Side-chain changes in a minibinder against a Propionibacteriales ester cyclase

The binder covered a patch of helices and proline-containing loops on a predicted ester cyclase from Propionibacteriales, a surface where charged side chains lay among nonpolar ones. All structures and binding outcomes here were computed, and none was measured in an experiment.

Target sequence: MSSLIERALALWGRPSPPDVALEAFRAVYADPVLVNGAPTALVVLVERAQMMQAAFEGLRHTVHEQVEAPGRLAFAFRLSGRLVGPLATPLGELAPTGEQVEVAGMDIFVVEEGRVTAVWALADHLTLLMDVGAVTPLPPSSSPAGAGPGRPAAPSVPHRGP

Starting binder, 94 residues: GLKELGKEVAKMEPIVEELAMNFKKLSKKEKKLFKALLYYYLAARMFEYWLQQAEGSGTTNPKLKKLYQKLADEAFEDYKEQKAAFEEAAKKAN

The predicted pose of the binder on its target:
């Protein structure tokens, strides 16, 4: 397993004094780093890590799969812990109930000279929000046209399963 | 209040970001002042975070409200400490 993935996840899971954290992030990431295409200062990542660490008791990252290619690392993981503080999501701030939660995620690291220069990150916030009752599925269609054009099959993807 | 704190945080945010990204260009004196500013800024952000929760109108769970009050009080003490340390460092840099 790549030690770069281990070192990166340790930054997100382990609280540190701000200057120590910033130096530790600089040892793993470029400054700035591209996050989903947006140039992002590492101090912003330190801030995001601080908020995540505050929002959870027993915060843990578990890597389930990884793929390595020249200049690229991809991995699937789960973040878990007891949600004791508010959690930012794309749909707003989720208020905690003190319950154990789990969020699936997938990241691709773009790596140059041993450092992460870009991250493509996706987390399944939708499943989390549905599981805690913060959102509901769309209502069924109420009109005669509710069965519009047939649903597309699973999207075609350039890669193959196992 | 919370509004005044939010304005304070917003003023520091772009300064901290620029200094962090240009860290290698900073003198030793500037790096020391930046460290103090970083601690102050992040303490202010943490205080803002917990204060928003403690004062939030949507919180009805008394155990969570008590927890948020405690965390906000602790963050306030750290914020005061880091603000004072930054002000002292800024005075010495003159």
């Amino acid at each position: 397993m790549s030690s770069l993935i281990e070192r990166a996840l340790a930054l997100w899971g382990r609280p540190s004094p701000p200057d120590v954290a910033l130096e530790a992030f600089r040892a793993v990431y470029a400054d700035p780093v591209l996050v989903n295409g947006a140039p992002t200062a590492l101090v912003v990542l330190v801030e995001r890590a601080q908020m995540m660490q505050a929002a959870f008791e027993g915060l843990r990252h578990t890597v389930h799969e990884q793929v390595e290619a020249p200049g690229r690392l991809a991995f699937a993981f789960r973040l878990s812990g007891r949600l004791v503080g508010p959690l930012a999501t794309p749909l707003g701030e989720l208020a905690p109930t003190g319950e154990q939660v789990e969020v699936a995620g997938m990241d691709i690291f773009v790596v140059e000279e041993g450092r992460v220069t870009a991250v493509w990150a996706l987390a399944d916030h939708l499943t989390l929000l549905m599981d805690v009752g913060a959102v509901t599925p769309l209502p069924p269609s109420s009109s005669p046209a509710g069965a519009g054009p047939g649903r597309p099959a699973a999207p075609s993807v350039p890669h193959r399963g196992p | 209040g919370l509004k005044e704190l939010g304005k304070e945080v917003a003023k520091m945010e772009p300064i901290v970001e620029e200094l962090a990204m240009n860290f290698k260009k900073l003198s030793k004196k500037e790096k020391k002042l930046f460290k103090a500013l970083l601690y102050y800024y992040l303490a202010a952000r943490m205080f803002e975070y917990w204060l928003q929760q403690a004062e939030g109108s949507g919180t009805t769970n008394p155990k969570l409200k008590k927890l948020y009050q405690k965390l906000a009080d602790e963050a306030f003490e750290d914020y005061k400490e880091q603000k004072a340390a930054f002000e002292e460092a800024a005075k010495k840099a003159n």

The binder began with its first helix against target Arg26, Pro32, Ala41 and Val43. Its second helix ran from target Pro18 and Asp19 past Glu47 and Met51 to Pro86 and Glu93, and its third reached Pro96. Each variant was made from, and compared with, the best design so far, called the incumbent. All substitutions were in the binder.

The first variant was Y49K, in the second helix, where Tyr49 lay against target Met51 and Pro86 and hydrogen-bonded to the Pro86 backbone. It was predicted to stabilize the complex and became the incumbent. Lys49 kept only the Met51 contact, while binder Met21 picked up target Asp31. Lysine can pack through its methylene groups and may have suited the acidic target, though the contacts did not clearly explain the gain.

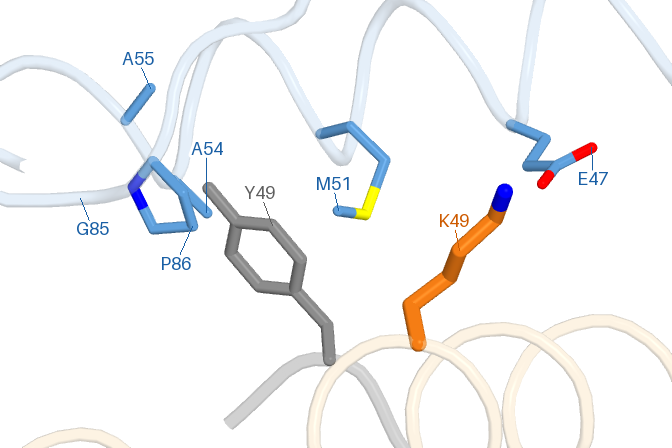
Y49K near target Met51 and Pro86, with the old side chain in gray, the new one in orange and target residues in blue. In every panel, a dashed line is a polar contact in that particular model; only those that persist from model to model count as bonds in the text.

Y39V replaced a second-helix tyrosine that rested on target Pro18 and Asp19 and hydrogen-bonded to the latter. This was expected to hurt badly, and no reliable binding pose emerged. Valine is short, lacks a hydroxyl and fits helices less well, so it probably could replace neither the packing nor the bond.

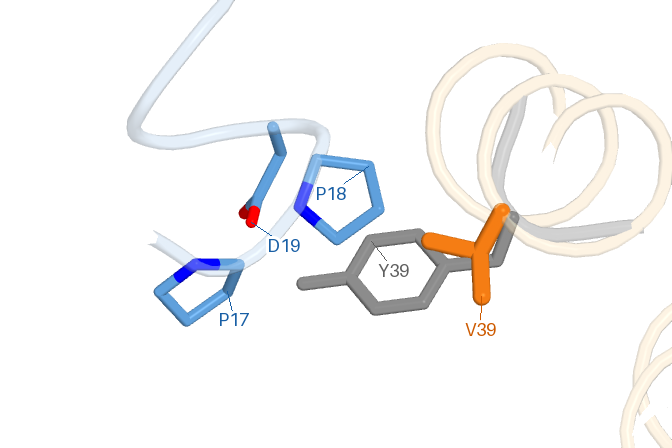
Y39V overlaid on the earlier pose, beside target Pro17, Pro18 and Asp19.

M21R+N61D changed first-helix Met21, which touched target Asp31 and Pro32, and Asn61, a loop residue with no lasting target contact. The pair was predicted to stabilize the complex greatly and was carried forward. Arg21 lay against Asp31, and Asp61 stayed clear of the target. In the third helix, Leu64 gained target Ala95 and Leu67 gained Pro86 and Pro96, while Tyr68 left Pro96. Binder Glu17 also lost target Val43, and Gln53 lost its hydrogen bond to target Glu93. A positive charge near Asp31 was a plausible benefit, but the substitutions were not tested separately.

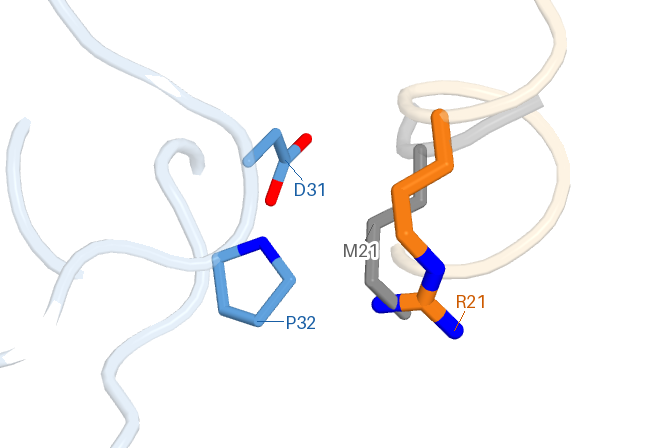
M21R beside target Asp31 and Pro32.

Next came K49R+L67A+Y68F. In the new incumbent, binder Lys49 touched target Met51 and formed a salt bridge with Glu93, Leu67 lay on Pro86 and Pro96, and Tyr68 met Pro86 and Glu93. Strong destabilization was predicted, with no dependable placement of the binder. Arginine preserved the charge, but its different shape, the shortened side chain at 67 or the missing hydroxyl at 68 could each have contributed.

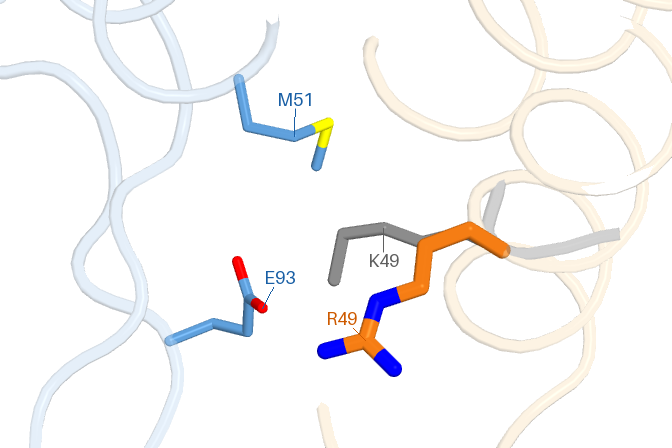
K49R superimposed on the earlier pose, with target Met51 and Glu93.

W50M exchanged the second-helix tryptophan that sat on target Pro86. The substitution was expected to hurt severely, and the modelled complex became uncertain. Aromatic faces stack well against proline rings, and flexible methionine probably made a poor stand-in despite being hydrophobic.

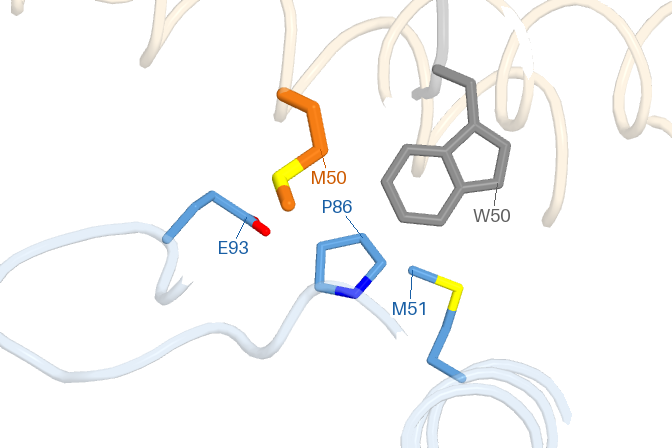
W50M placed on the earlier pose, near target Met51, Pro86 and Glu93.

K49Y restored the original tyrosine in place of the lysine that met target Met51 and Glu93. The reversion was predicted to destabilize the complex sharply. Tyr49 touched Met51 and Pro86, but the salt bridge was gone and the binder shifted, with its Leu64 and Leu67 losing their hold on target Ala95, Pro86 and Pro96. Lysine apparently supported both a charge pair and the seating of the third helix.

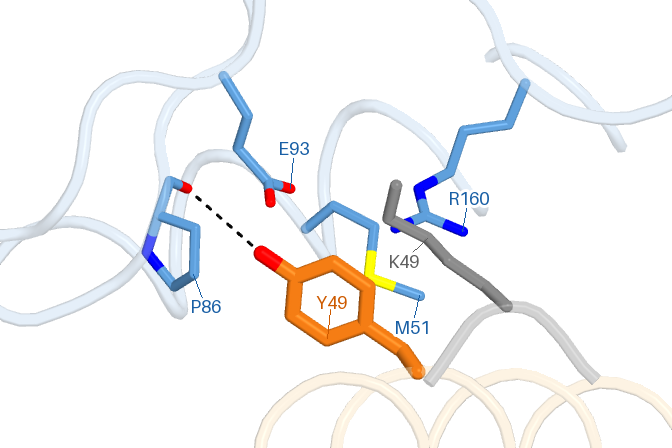
K49Y among target Met51, Pro86, Glu93 and Arg160.

R21K swapped one positive side chain for another where binder Arg21 lay against target Asp31. A large destabilization was predicted. Lys21 only grazed Asp31, which suggested that charge alone was insufficient and that arginine's reach or flat guanidinium group mattered.

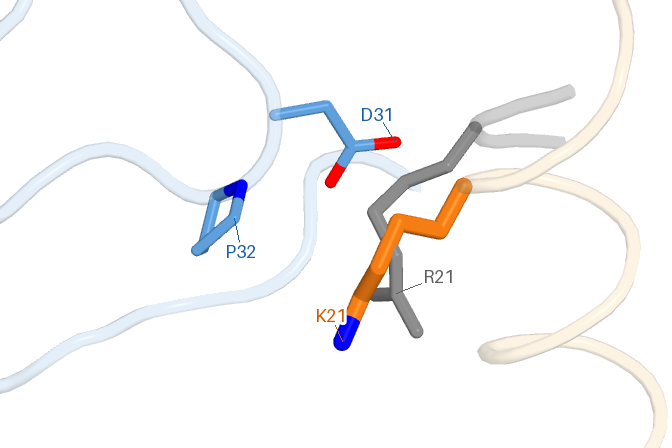
R21K next to target Asp31 and Pro32.

F23W+W50F enlarged first-helix Phe23, which rested on target Arg26, and shrank Trp50, which rested on Pro86. Together they were expected to hurt. Trp23 kept Arg26, Phe50 touched Met51 and Pro86, and binder Gln53 reached Glu93, but Lys49 lost its salt bridge to that glutamate. The lost charge pair may have been the cost, although neither substitution could be singled out.

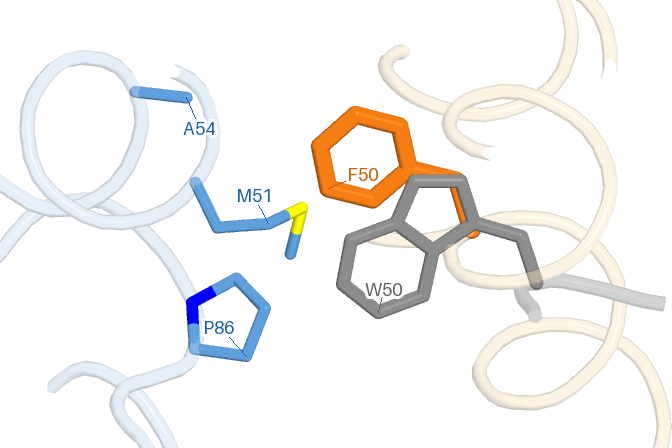
W50F with target Met51, Ala54 and Pro86.

R21K+K49F+L71F altered all three helices, at an arginine touching target Asp31, a lysine touching Met51 and Glu93, and a leucine touching Pro86. The combination was predicted to destabilize the complex heavily and gave no trustworthy pose. R21K had already been costly alone, and phenylalanine at 49 could not pair with Glu93, so little could be learned about L71F.

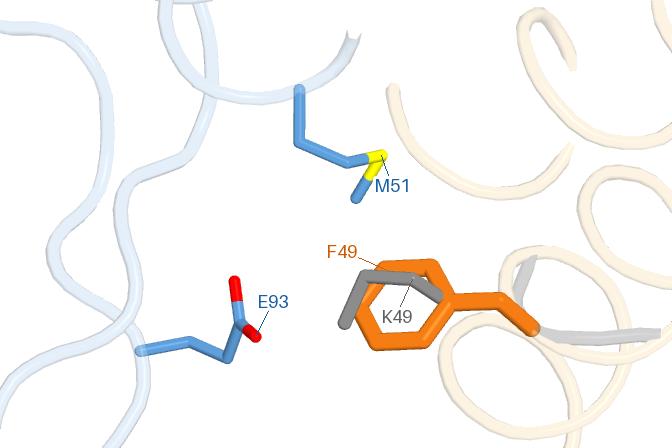
K49F overlaid on the earlier pose, with target Met51 and Glu93.

In E17S+L42F+L67I, the outgoing Glu17 touched target Ala41, Leu42 touched Pro18, and Leu67 touched Pro86 and Pro96. This variant was expected to hurt. Phe42 spread across Pro18, Val46, Glu47 and Gln50, but Ser17 only brushed Ala41 and Val43, Ile67 had no consistent contact, and binder Leu71 came off Pro86. Any benefit in the middle of the interface seemed to be outweighed by losses at its edges.

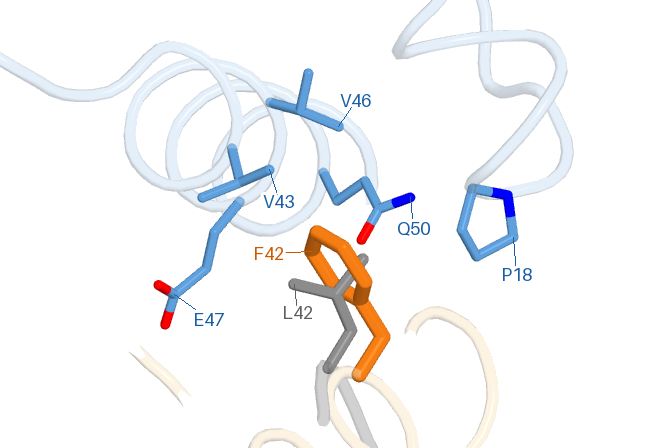
L42F among target Pro18, Val43, Val46, Glu47 and Gln50.

K35A+R45N replaced second-helix residues that formed salt bridges, Lys35 with target Asp19 and Arg45 with Glu47. Major destabilization was predicted, and the binder could not be placed with confidence. Short, neutral side chains presumably left those acids without partners, though the share of each bridge remained unknown.

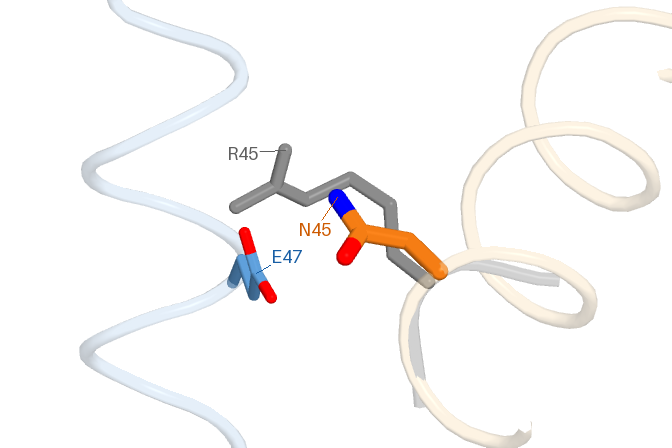
R45N superimposed on the earlier pose, beside target Glu47.

V16L+Y68K changed first-helix Val16, which touched target Val43, and third-helix Tyr68, which touched Pro86 and Glu93. The pair was expected to hurt considerably and yielded no convincing pose. Leucine may have crowded Val43, or lysine may have lacked the flat face that suited Pro86, even though its charge complemented Glu93.

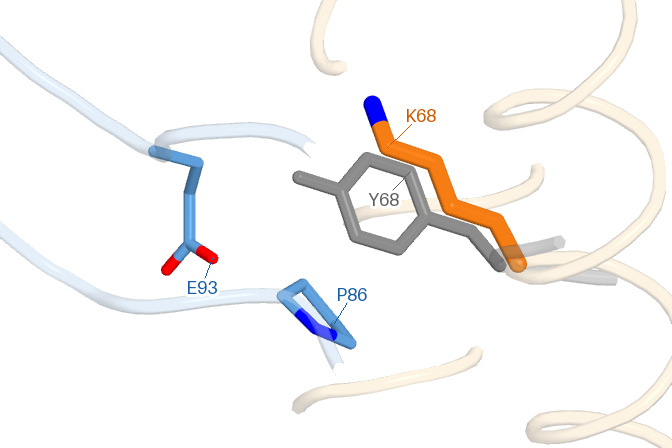
Y68K placed on the earlier pose, near target Pro86 and Glu93.

R21V+Y39N replaced the arginine on target Asp31 and the tyrosine on Pro18 and Asp19. The complex was predicted to be much less stable. Val21 made no lasting contact, whereas Asn39 touched Pro18 and hydrogen-bonded to Asp19, including its backbone. The binder moved: its Lys35 traded target Asp19 for Glu23, Leu38 left Asp19 and Glu17 left Ala41, while Ala20 and Met46 gained Val43 and Gln50. Hydrogen bonding at 39 was evidently not enough to preserve the arrangement with both large side chains gone.

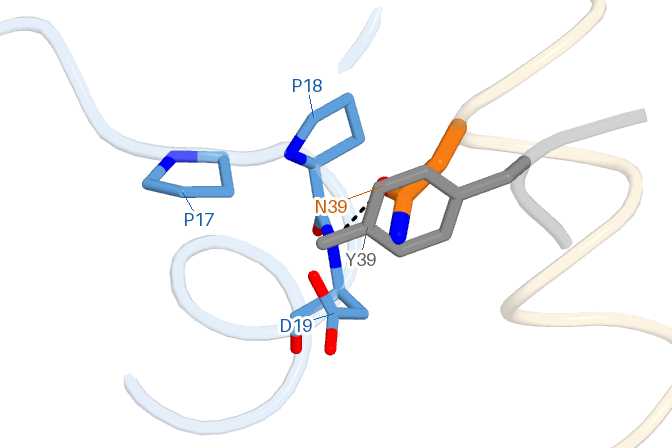
Y39N beside target Pro17, Pro18 and Asp19.

R21E+F23Y+Y39E changed the binder residues that met target Asp31, Arg26 and the Pro18–Asp19 pair, respectively. It was expected to hurt greatly, and no reliable pose was found. The new glutamates would each have faced an aspartate, making repulsion a likely cause and obscuring any effect of Tyr23.

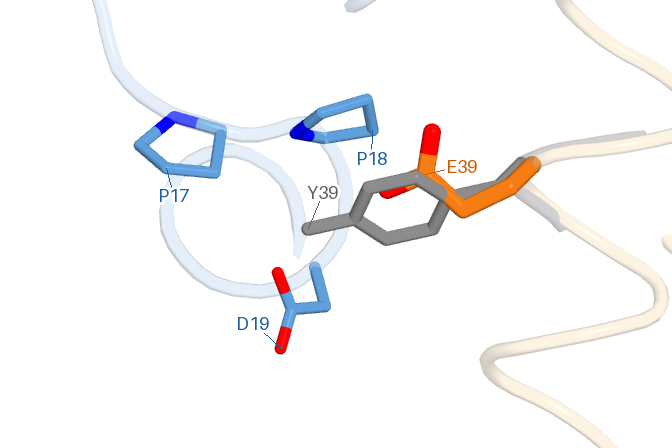
Y39E overlaid on the earlier pose, with target Pro17, Pro18 and Asp19.

K49F+D61N+A93F replaced the lysine on target Met51 and Glu93, along with loop Asp61 and third-helix Ala93 of the binder, neither of which steadily touched the target. The prediction was a steep loss of stability. Asn61 and Phe93 stayed out of the interface, Phe49 lay on Met51 and Pro86 without a salt bridge, and binder Leu67 lost Pro86. The resemblance to K49Y pointed toward position 49, although the other changes could have acted indirectly.

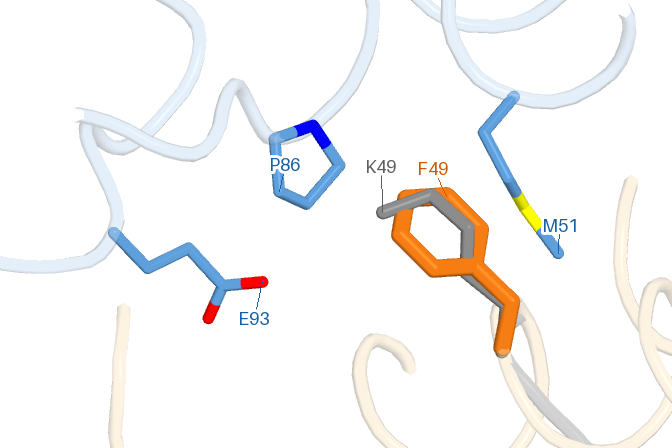
K49F with target Met51, Pro86 and Glu93, the old binder laid onto the new pose.

L38Y+K49R+W50Y fell entirely in the second helix. Leu38 nestled among target Pro18, Asp19, Leu22 and Val43, Lys49 met Met51 and Glu93, and Trp50 covered Pro86. This set was expected to hurt severely and left the pose unresolved. Tyrosine may have been too bulky for the space at 38, but the changes at 49 and 50 were also suspects.

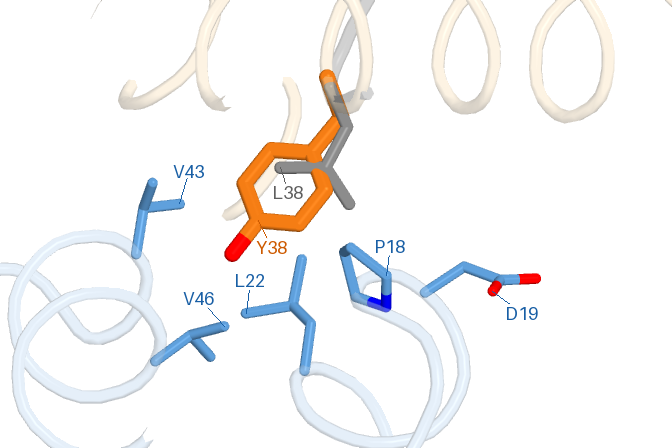
L38Y superimposed on the earlier pose, among target Pro18, Asp19, Leu22, Val43 and Val46.

R21L+F23R replaced the first-helix arginine on target Asp31 and the phenylalanine on Arg26. These substitutions were predicted to destabilize the complex substantially. Leu21 still touched Asp31 but offered it no charge. Arg23 formed a salt bridge with target Glu23 while also lying close to Arg26, so repulsion may have offset the new pairing.

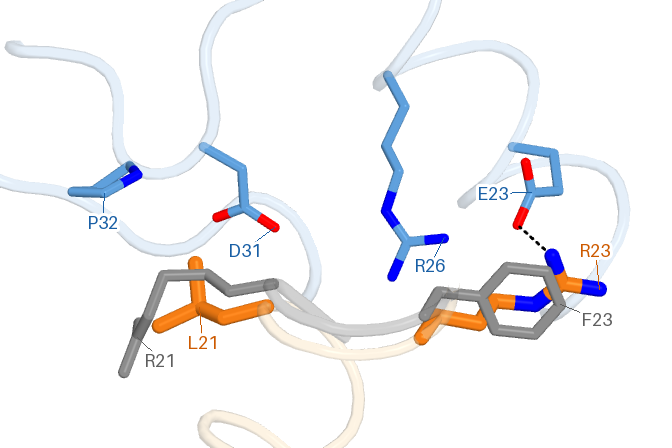
F23R and R21L with target Glu23, Arg26, Asp31 and Pro32.

F23Y+K24D+L64E changed Phe23 on target Arg26, neighboring Lys24, which had no regular target contact, and Leu64 on Ala95. The variant was expected to help and became the incumbent. Tyr23 kept Arg26 and hydrogen-bonded to target Glu23, Asp24 formed a salt bridge with Arg26, and Glu64 stayed on Ala95. Binder Arg21 gained a backbone hydrogen bond with Arg26 and Ala20 reached Leu22, while Leu38 left Leu22 and Leu67 left Pro86. Better polar matching around Arg26 was the likely reason, though no substitution was isolated.

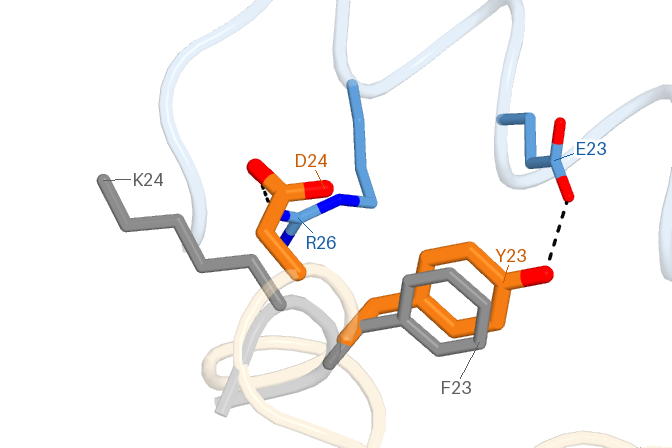
F23Y and K24D beside target Glu23 and Arg26.

That variant was the best overall, carrying M21R+F23Y+K24D+Y49K+N61D+L64E relative to the start. Its modelled interface was confident, and it was predicted to form a much more stable complex than the starting binder.

Final binder: GLKELGKEVAKMEPIVEELARNYDKLSKKEKKLFKALLYYYLAARMFEKWLQQAEGSGTTDPKEKKLYQKLADEAFEDYKEQKAAFEEAAKKAN

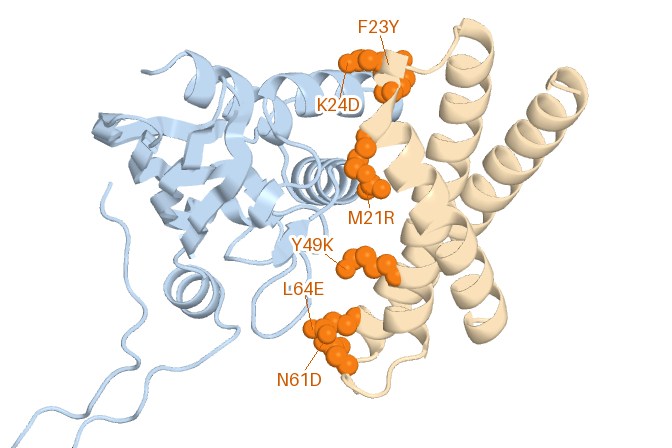
The whole final complex, with the target in pale blue, the binder in pale orange and side chains differing from the start as orange spheres.

For this target, the predictions favored aromatic rings against prolines and well-placed charges against acids. The firmest evidence came from single substitutions, which supported binder Tyr39 on target Pro18 and Asp19, Trp50 on Pro86, Arg21 at Asp31, and Lys49 between Met51 and Glu93. Combined changes gave more tentative support to Lys35 and Arg45 opposite target Asp19 and Glu47, to Tyr23 and Asp24 around target Glu23 and Arg26, and to keeping Leu67, Tyr68 and Leu71 along the loop bearing Pro86 and Pro96.

The predictions disfavored shrinking the rings at 39 and 50, putting an aromatic residue at 49, and replacing Arg21, even with lysine. Less directly, they argued against acids facing target Asp19 or Asp31 and a positive charge beside Arg26. The favored designs matched both the shape and the charge of the target, and extra packing at one position did not make up for losses elsewhere.